The target is the P pilus assembly protein, pilin FimA, from Yersiniaceae.

Target sequence: MWGSVAGRKAFELAFNQCPAGLASIGYSFAATTQVLDAANGVVAPNATSSAGGVGIQLLRGNNLPVTFGTVYLLDNYNSSAKANYRVPMQAGLFQVGNAVTAGTANTAITFTLNYK

Starting nanobody sequence: QVQLVESGGGSVQAGGSLRLSCAASGNTFSLAGLGWFRQAPGKEREGVAALVSILGTTYYADSVKGRFTVSLDNAKNTVYLQMNSLKPEDTALYYCAAATNFRLTGDGSDPLYNYWGQGTQVTVSA

The predicted pose of the binder on its target:
């Protein structure tokens, strides 16, 4: 069943002590495993994983899939003051085949800060 | 760019304490991952401690857990390594490292360290 989602886990990126005076602060994600479903932000488990029929989905906190390679901006960046910012995130399993088999599903995603 | 300058190294007898400092300058807001590494003569460089502020986590090598503490002074852009109960096997050149890129995983993160200090020597005598 393509598109089924289970086991979402919330986490948060903390951008601490961001300085004043920048034009923008952004962030982006790059996959280290095959992108299985670019529109849904789904990547393959790594070679040491044992589960079948699943990918790992990365979401921004508004339940929107991450587009790998896209630079997202800190929406609330205040260039007038040093401040802290939080970006809510989620990750979960995403069914990518007709059958799911039990096991581990792991990947790594490269996170990059972008600023001007 | 980012410059990292370590200080606070020296000689101490076993059981003693030292606090290492790593002052960061330049484009420092990008330093969401900071770590301490060490290399003894004839050995490979090893990770000692890390602070990944973007995820709010710290990591310690098993050999230093309970003895070393990493902390960050955001106002001074300075990371510290408090080293207590020092042993002769802690003798090494200690360097600070910083990362602007991370490999995020389900259980944590691995900083991809791309800035390095010159190192500060720690010598622990028996």

All structures and binding effects described here are computed predictions, not measurements.

## Design 1: positions 30 and 105

There is reason to expect that Ser30Ile/Thr105Leu makes the starting nanobody bind more strongly. In CDR1, Ser30 only grazes target Leu113, whereas Ile30 rests against target Tyr115. In CDR3, Thr105 has no lasting contact, whereas Leu105 reaches target Ile56. Added hydrophobic contact probably helps, though neither swap is tested alone. This design becomes the incumbent, on which further swaps are made and against which they are judged.

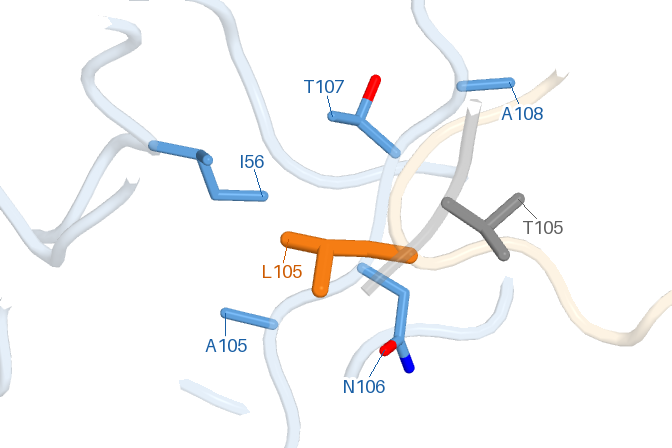
Thr105Leu, with the old side chain gray, the new one orange, and target residues including Ile56 and Thr107 blue. Throughout, dashed lines are the polar contacts of just the one model drawn; the text counts only contacts that most of the models share.

## Design 2: positions 29, 54 and 102

Phe29Trp/Ile54Ser/Phe102Trp makes predicted binding much weaker. In the incumbent, binder Phe29 nestles among target Cys18, Pro19, Leu22 and Tyr115, while binder Ile54 and Phe102 both cover target Leu13 and Phe111. The variant cannot be placed reliably, so its contacts are unknown. Serine gives up hydrophobic surface, and the tryptophans may be too bulky.

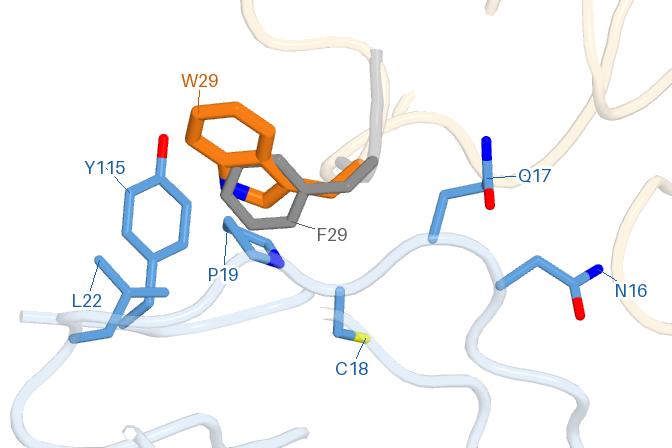
Phe29Trp, overlaid on the incumbent's pose, beside target Cys18, Pro19, Leu22 and Tyr115.

## Design 3: position 101

Should Asn101Met be made, recognition of the target is predicted to deteriorate. Binder Asn101 lies against target Thr110, and with methionine no dependable pose emerges. A polar amide plausibly suits this threonine-bearing strand better than a nonpolar side chain.

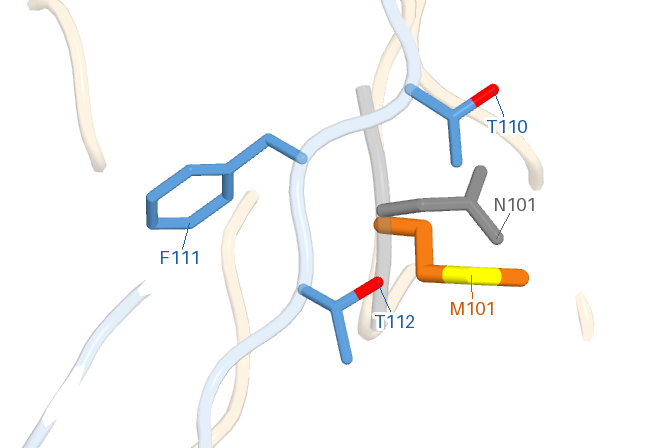
Asn101Met beside target Thr110, Phe111 and Thr112.

## Design 4: position 104

Now, when it comes to Leu104Lys, modelled binding gets much worse. Binder Leu104 sits among target Phe11, Leu58 and Ile109, all hydrophobic. The lysine variant has no clear pose, probably because burying a charge among such neighbours is costly.

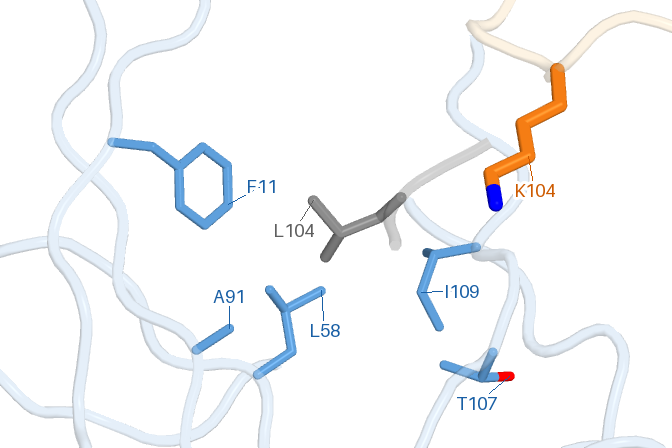
Leu104Lys, overlaid on the incumbent's pose, with target Phe11, Leu58 and Ile109.

## Design 5: position 29

There is reason to expect that Phe29Trp alone makes binding much weaker. The phenylalanine's fit against target Cys18, Pro19, Leu22 and Tyr115 gives way to an uncertain placement, suggesting too little room for the larger ring. This swap could account for Design 2, although its partners there may also do harm.

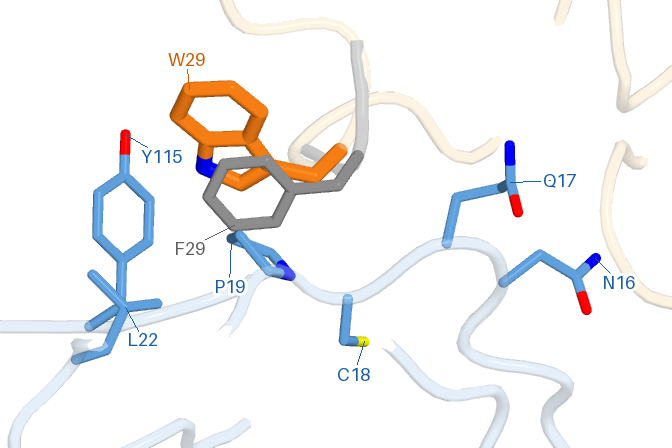
Phe29Trp, superimposed on the incumbent's pose, near target Pro19, Leu22 and Tyr115.

## Design 6: positions 53, 102 and 104

Ser53His/Phe102Leu/Leu104Tyr makes computed binding far weaker. Binder Ser53 only brushes target Ala14, but Phe102 covers target Leu13 and Phe111, and Leu104 occupies the hydrophobic site by target Ile109. Tyrosine may crowd that site, though without a trustworthy pose the blame cannot be divided.

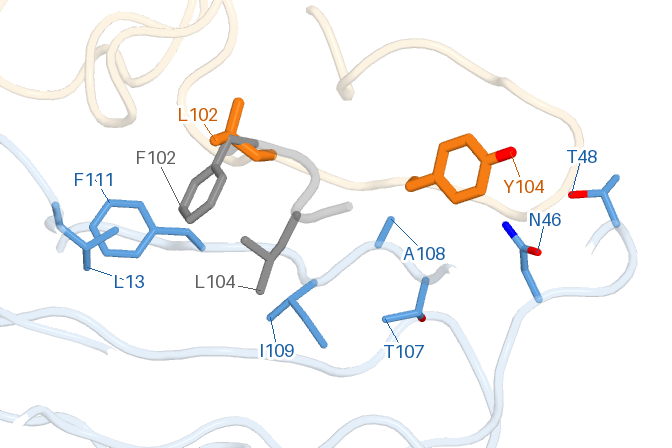
Leu104Tyr and Phe102Leu, overlaid on the incumbent's pose, with target Leu13, Ile109 and Phe111.

## Design 7: positions 30, 101, 104 and 105

Should Ile30Tyr/Asn101Leu/Leu104Val/Leu105His be made, recognition is expected to deteriorate sharply. The original residues contact, in order, target Tyr115, Thr110, the Ile109 site and Ile56, and the variant finds no settled position. Valine's shorter reach and histidine's polarity are among several possible causes.

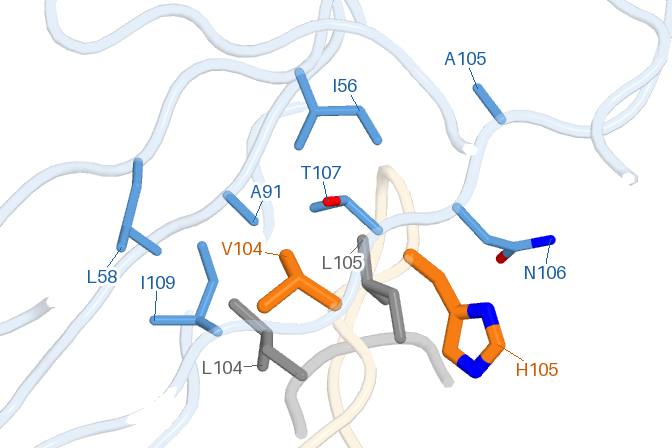
Leu104Val and Leu105His near target Ile56, Leu58 and Ile109.

## Design 8: positions 29, 102 and 104

When it comes to Phe29Ile/Phe102Leu/Leu104Tyr, predicted binding gets much worse. The binder loses aromatic rings against target Tyr115 and Phe111, and its pose becomes unclear. The two CDR3 swaps also occur in Design 6, which casts suspicion on the pair without isolating either.

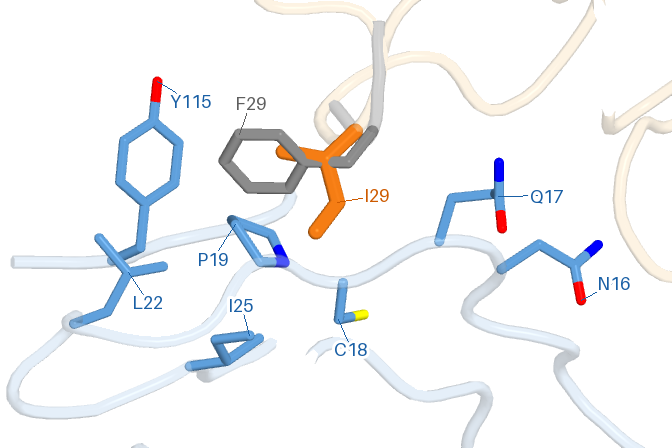
Phe29Ile, overlaid on the incumbent's pose, beside target Pro19, Leu22 and Tyr115.

## Design 9: positions 29, 100, 103 and 105

There is reason to expect that Phe29Tyr/Thr100Arg/Arg103Lys/Leu105Tyr weakens binding. Binder Thr100 skims target residues 111 to 113, and Arg103 leans on target Ala108. The tyrosines add hydroxyls where the binder meets nonpolar groups such as target Leu22 and Ile56. That may be unfavorable, but no reliable pose confirms it.

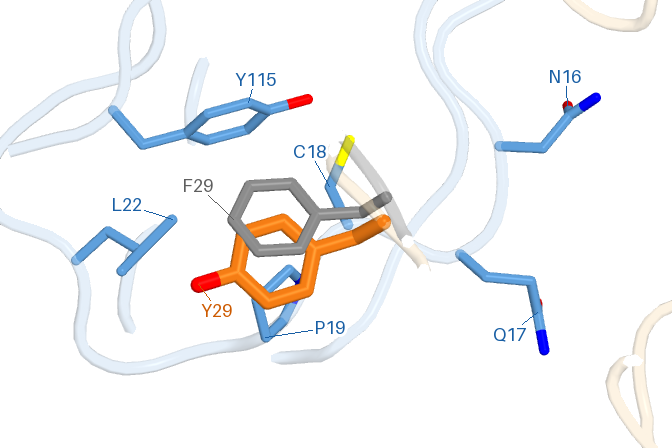
Phe29Tyr with target Cys18, Pro19, Leu22 and Tyr115.

## Design 10: positions 53, 102 and 103

Ser53Asn/Phe102Leu/Arg103Thr makes modelled binding far weaker. The swaps alter the binder's light touch on target Ala14 and its packing against target Leu13, Phe111 and Ala108, leaving the pose unresolved. Phe102Leu again accompanies a large loss, but again in company.

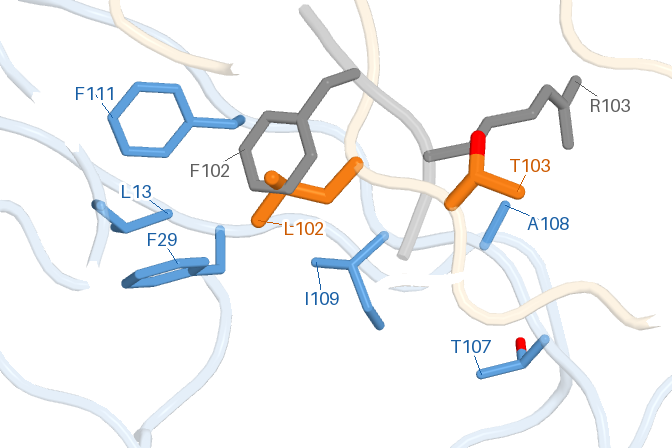
Phe102Leu and Arg103Thr near target Leu13, Ala108 and Phe111.

## Design 11: positions 30, 100 and 101

Should Ile30Val/Thr100Lys/Asn101Met be made, predicted recognition will deteriorate greatly. No convincing pose remains. Asn101Met alone does less damage, so shortening the side chain against target Tyr115, adding a charge near target Leu113, or both, probably deepens the loss.

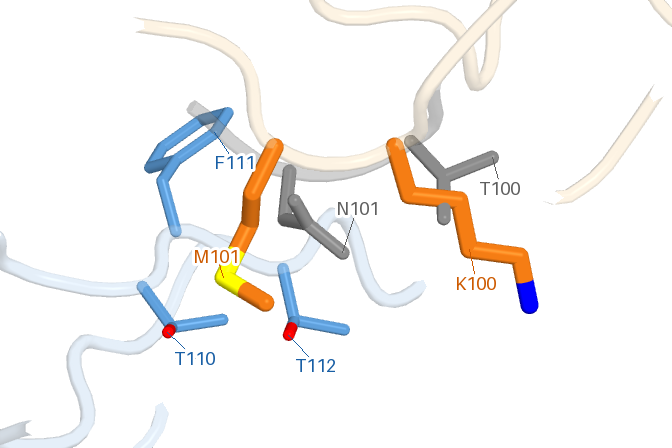
Asn101Met and Thr100Lys, overlaid on the incumbent's pose, along target Thr110, Phe111 and Thr112.

## Design 12: positions 105 and 107

Now, with Leu105Thr/Asp107Gly, computed binding gets much worse. Restoring threonine removes the leucine that meets target Ile56, and the placement turns uncertain. Binder Asp107 has no stable target contact, but glycine could loosen the loop, so either swap may matter. Design 1 remains the incumbent.

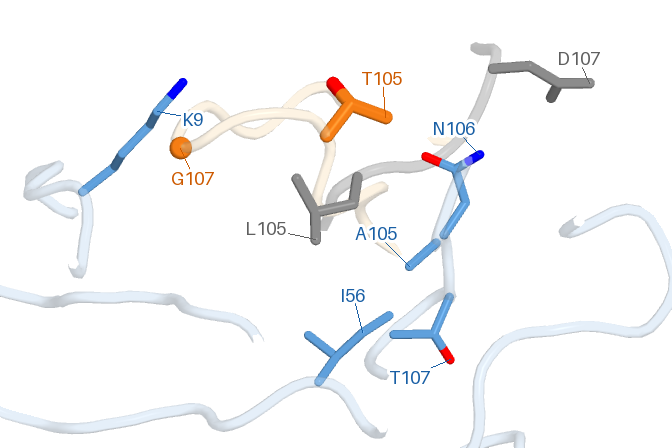
Leu105Thr and Asp107Gly with target Lys9, Ile56 and Thr107.

## Design 13: positions 101, 102 and 110

There is reason to expect that Asn101Gln/Phe102Thr/Asp110Glu strengthens binding. Binder Gln101 keeps the contact with target Thr110, and this longer residue also touches and hydrogen-bonds to target Thr112. Binder Thr102 gives up target Leu13 but stays against target Phe111, now with a hydrogen bond between their backbones. Binder residue 110 has no steady contact before or after.

Nearby, binder Arg103 gains a hydrogen bond to target Thr110, and binder Leu104 trades target Phe11 and Ile109 for target Phe29 and Phe111. Better pairing with the target strand seems to outweigh the lost ring. All three swaps enter the new incumbent.

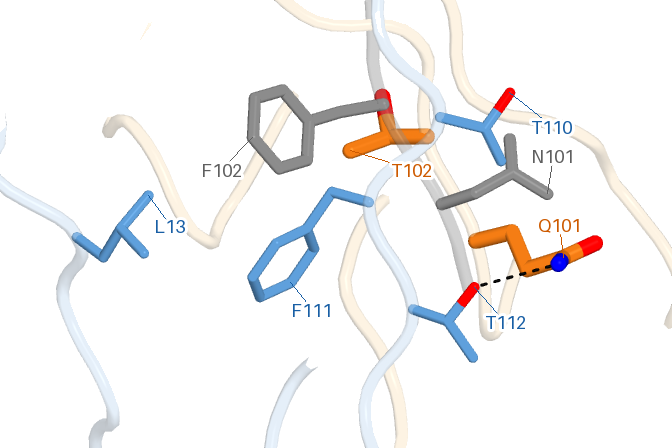
Phe102Thr and Asn101Gln beside target Leu13, Thr110, Phe111 and Thr112.

## Design 14: positions 29, 31 and 54

Phe29Thr/Leu31Val/Ile54Leu makes predicted binding far weaker. Binder Phe29 covers target Pro19, Leu22 and Tyr115, while Leu31 merely grazes target Leu113. Binder Ile54 fits against target residues 13 to 15 and Phe111. The variant's pose is undetermined; losing the ring or changing the branching at 54 could each spoil close packing.

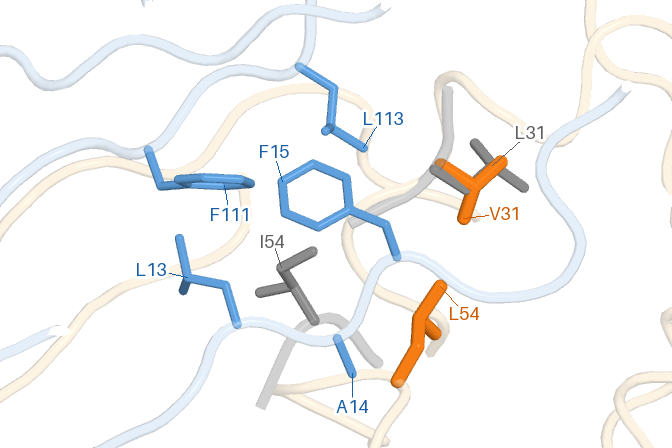
Ile54Leu and Leu31Val, overlaid on the incumbent's pose, with target Leu13, Phe15, Phe111 and Leu113.

## Design 15: position 31

Should Leu31Phe be made, recognition is predicted to improve greatly. Its own contacts hardly explain why: leucine brushes target Leu113, and phenylalanine adds only a light touch on target Tyr115. However, binder Ile30 gains packing against target Phe15, Cys18 and Leu113, while some packing elsewhere, against target Ala14, Asn16 and Pro19, is lost. The ring may act indirectly by reshaping CDR1. This design becomes the incumbent.

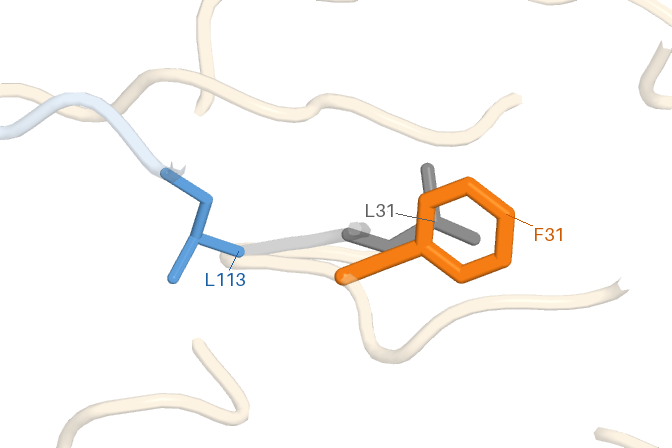
Leu31Phe beside target Leu113.

## Design 16: positions 53, 57, 59 and 112

When it comes to Ser53Thr/Thr57Ser/Tyr59Leu/Leu112Ile, modelled binding gets better. Before and after, binder residues 53 and 112 only skim target Ala14 and Thr110 respectively, and 57 and 59 make no lasting contact. Binder Leu104 gains target Leu13, while Ile30 loses its packing against target Leu113 and Tyr115. These contacts do not clearly explain the gain. All four swaps carry forward.

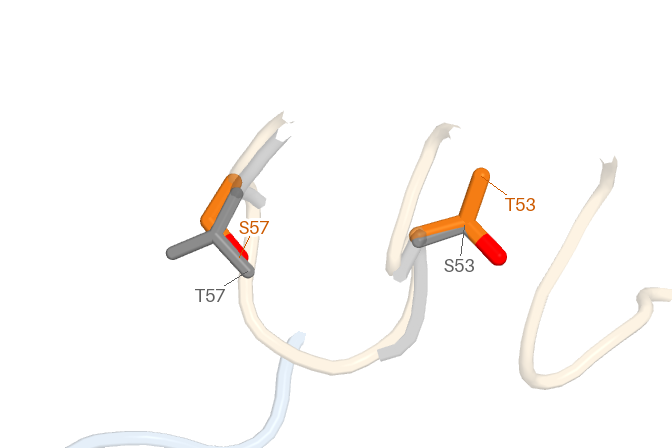
Ser53Thr and Thr57Ser, with no target residue near enough to draw.

## Design 17: positions 54, 102, 105 and 112

There is reason to expect that Ile54Leu/Thr102Phe/Leu105Val/Ile112Glu makes binding much weaker. Binder Ile54 and Thr102 both lie against target Phe111 and hydrogen-bond to the target backbone. Binder Leu105 now meets target Phe11, Ala91 and Thr107, while Ile112 is peripheral. Disturbing three well-seated residues probably costs too much, though the variant has no credible pose to inspect. The incumbent stands.

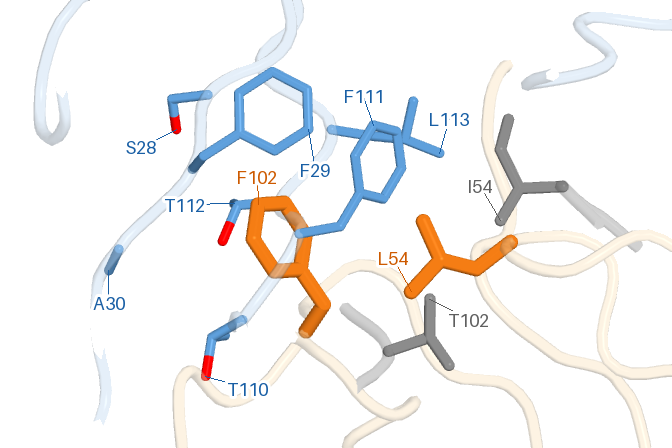
Thr102Phe and Ile54Leu, overlaid on the incumbent's pose, with target Phe29, Phe111 and Leu113.

## What the target wants

Design 16 is the best overall, with far better predicted binding than the start. It combines the swaps of Designs 1, 13, 15 and 16.

Final sequence: QVQLVESGGGSVQAGGSLRLSCAASGNTFIFAGLGWFRQAPGKEREGVAALVTILGSTLYADSVKGRFTVSLDNAKNTVYLQMNSLKPEDTALYYCAAATQTRLLGDGSEPIYNYWGQGTQVTVSA

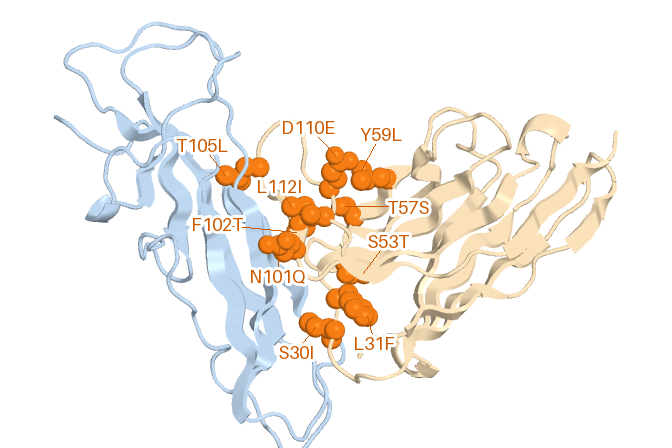
The final complex, with the target pale blue, the binder pale orange and side chains that differ from the start as orange spheres.

The predictions favor a CDR3 that runs alongside the target like an added strand, with the backbones of binder residues 100, 102, 104 and 106 hydrogen-bonded to target Leu113, Phe111, Ile109 and Thr107. Polar Gln101 and Arg103 serve the target's Thr112 and Thr110, a small threonine suffices at 102, and leucines at 104 and 105 cover largely hydrophobic surface.

The other loops supply mostly nonpolar packing: binder Phe29 against target Tyr115, Ile30 against target Phe15 and Cys18, Ile54 against target Leu13, Phe15 and Phe111, and Leu55 against target Phe11. Phenylalanine at binder position 31 gives the clearest single gain despite little direct contact.

The predictions argue most directly against tryptophan at binder position 29, lysine at 104 and methionine at 101. Designs that replace Ile54, Thr100, Arg103 or Leu105, or put leucine at 102, also fare poorly, but those swaps appear only in combination, so these warnings are less certain.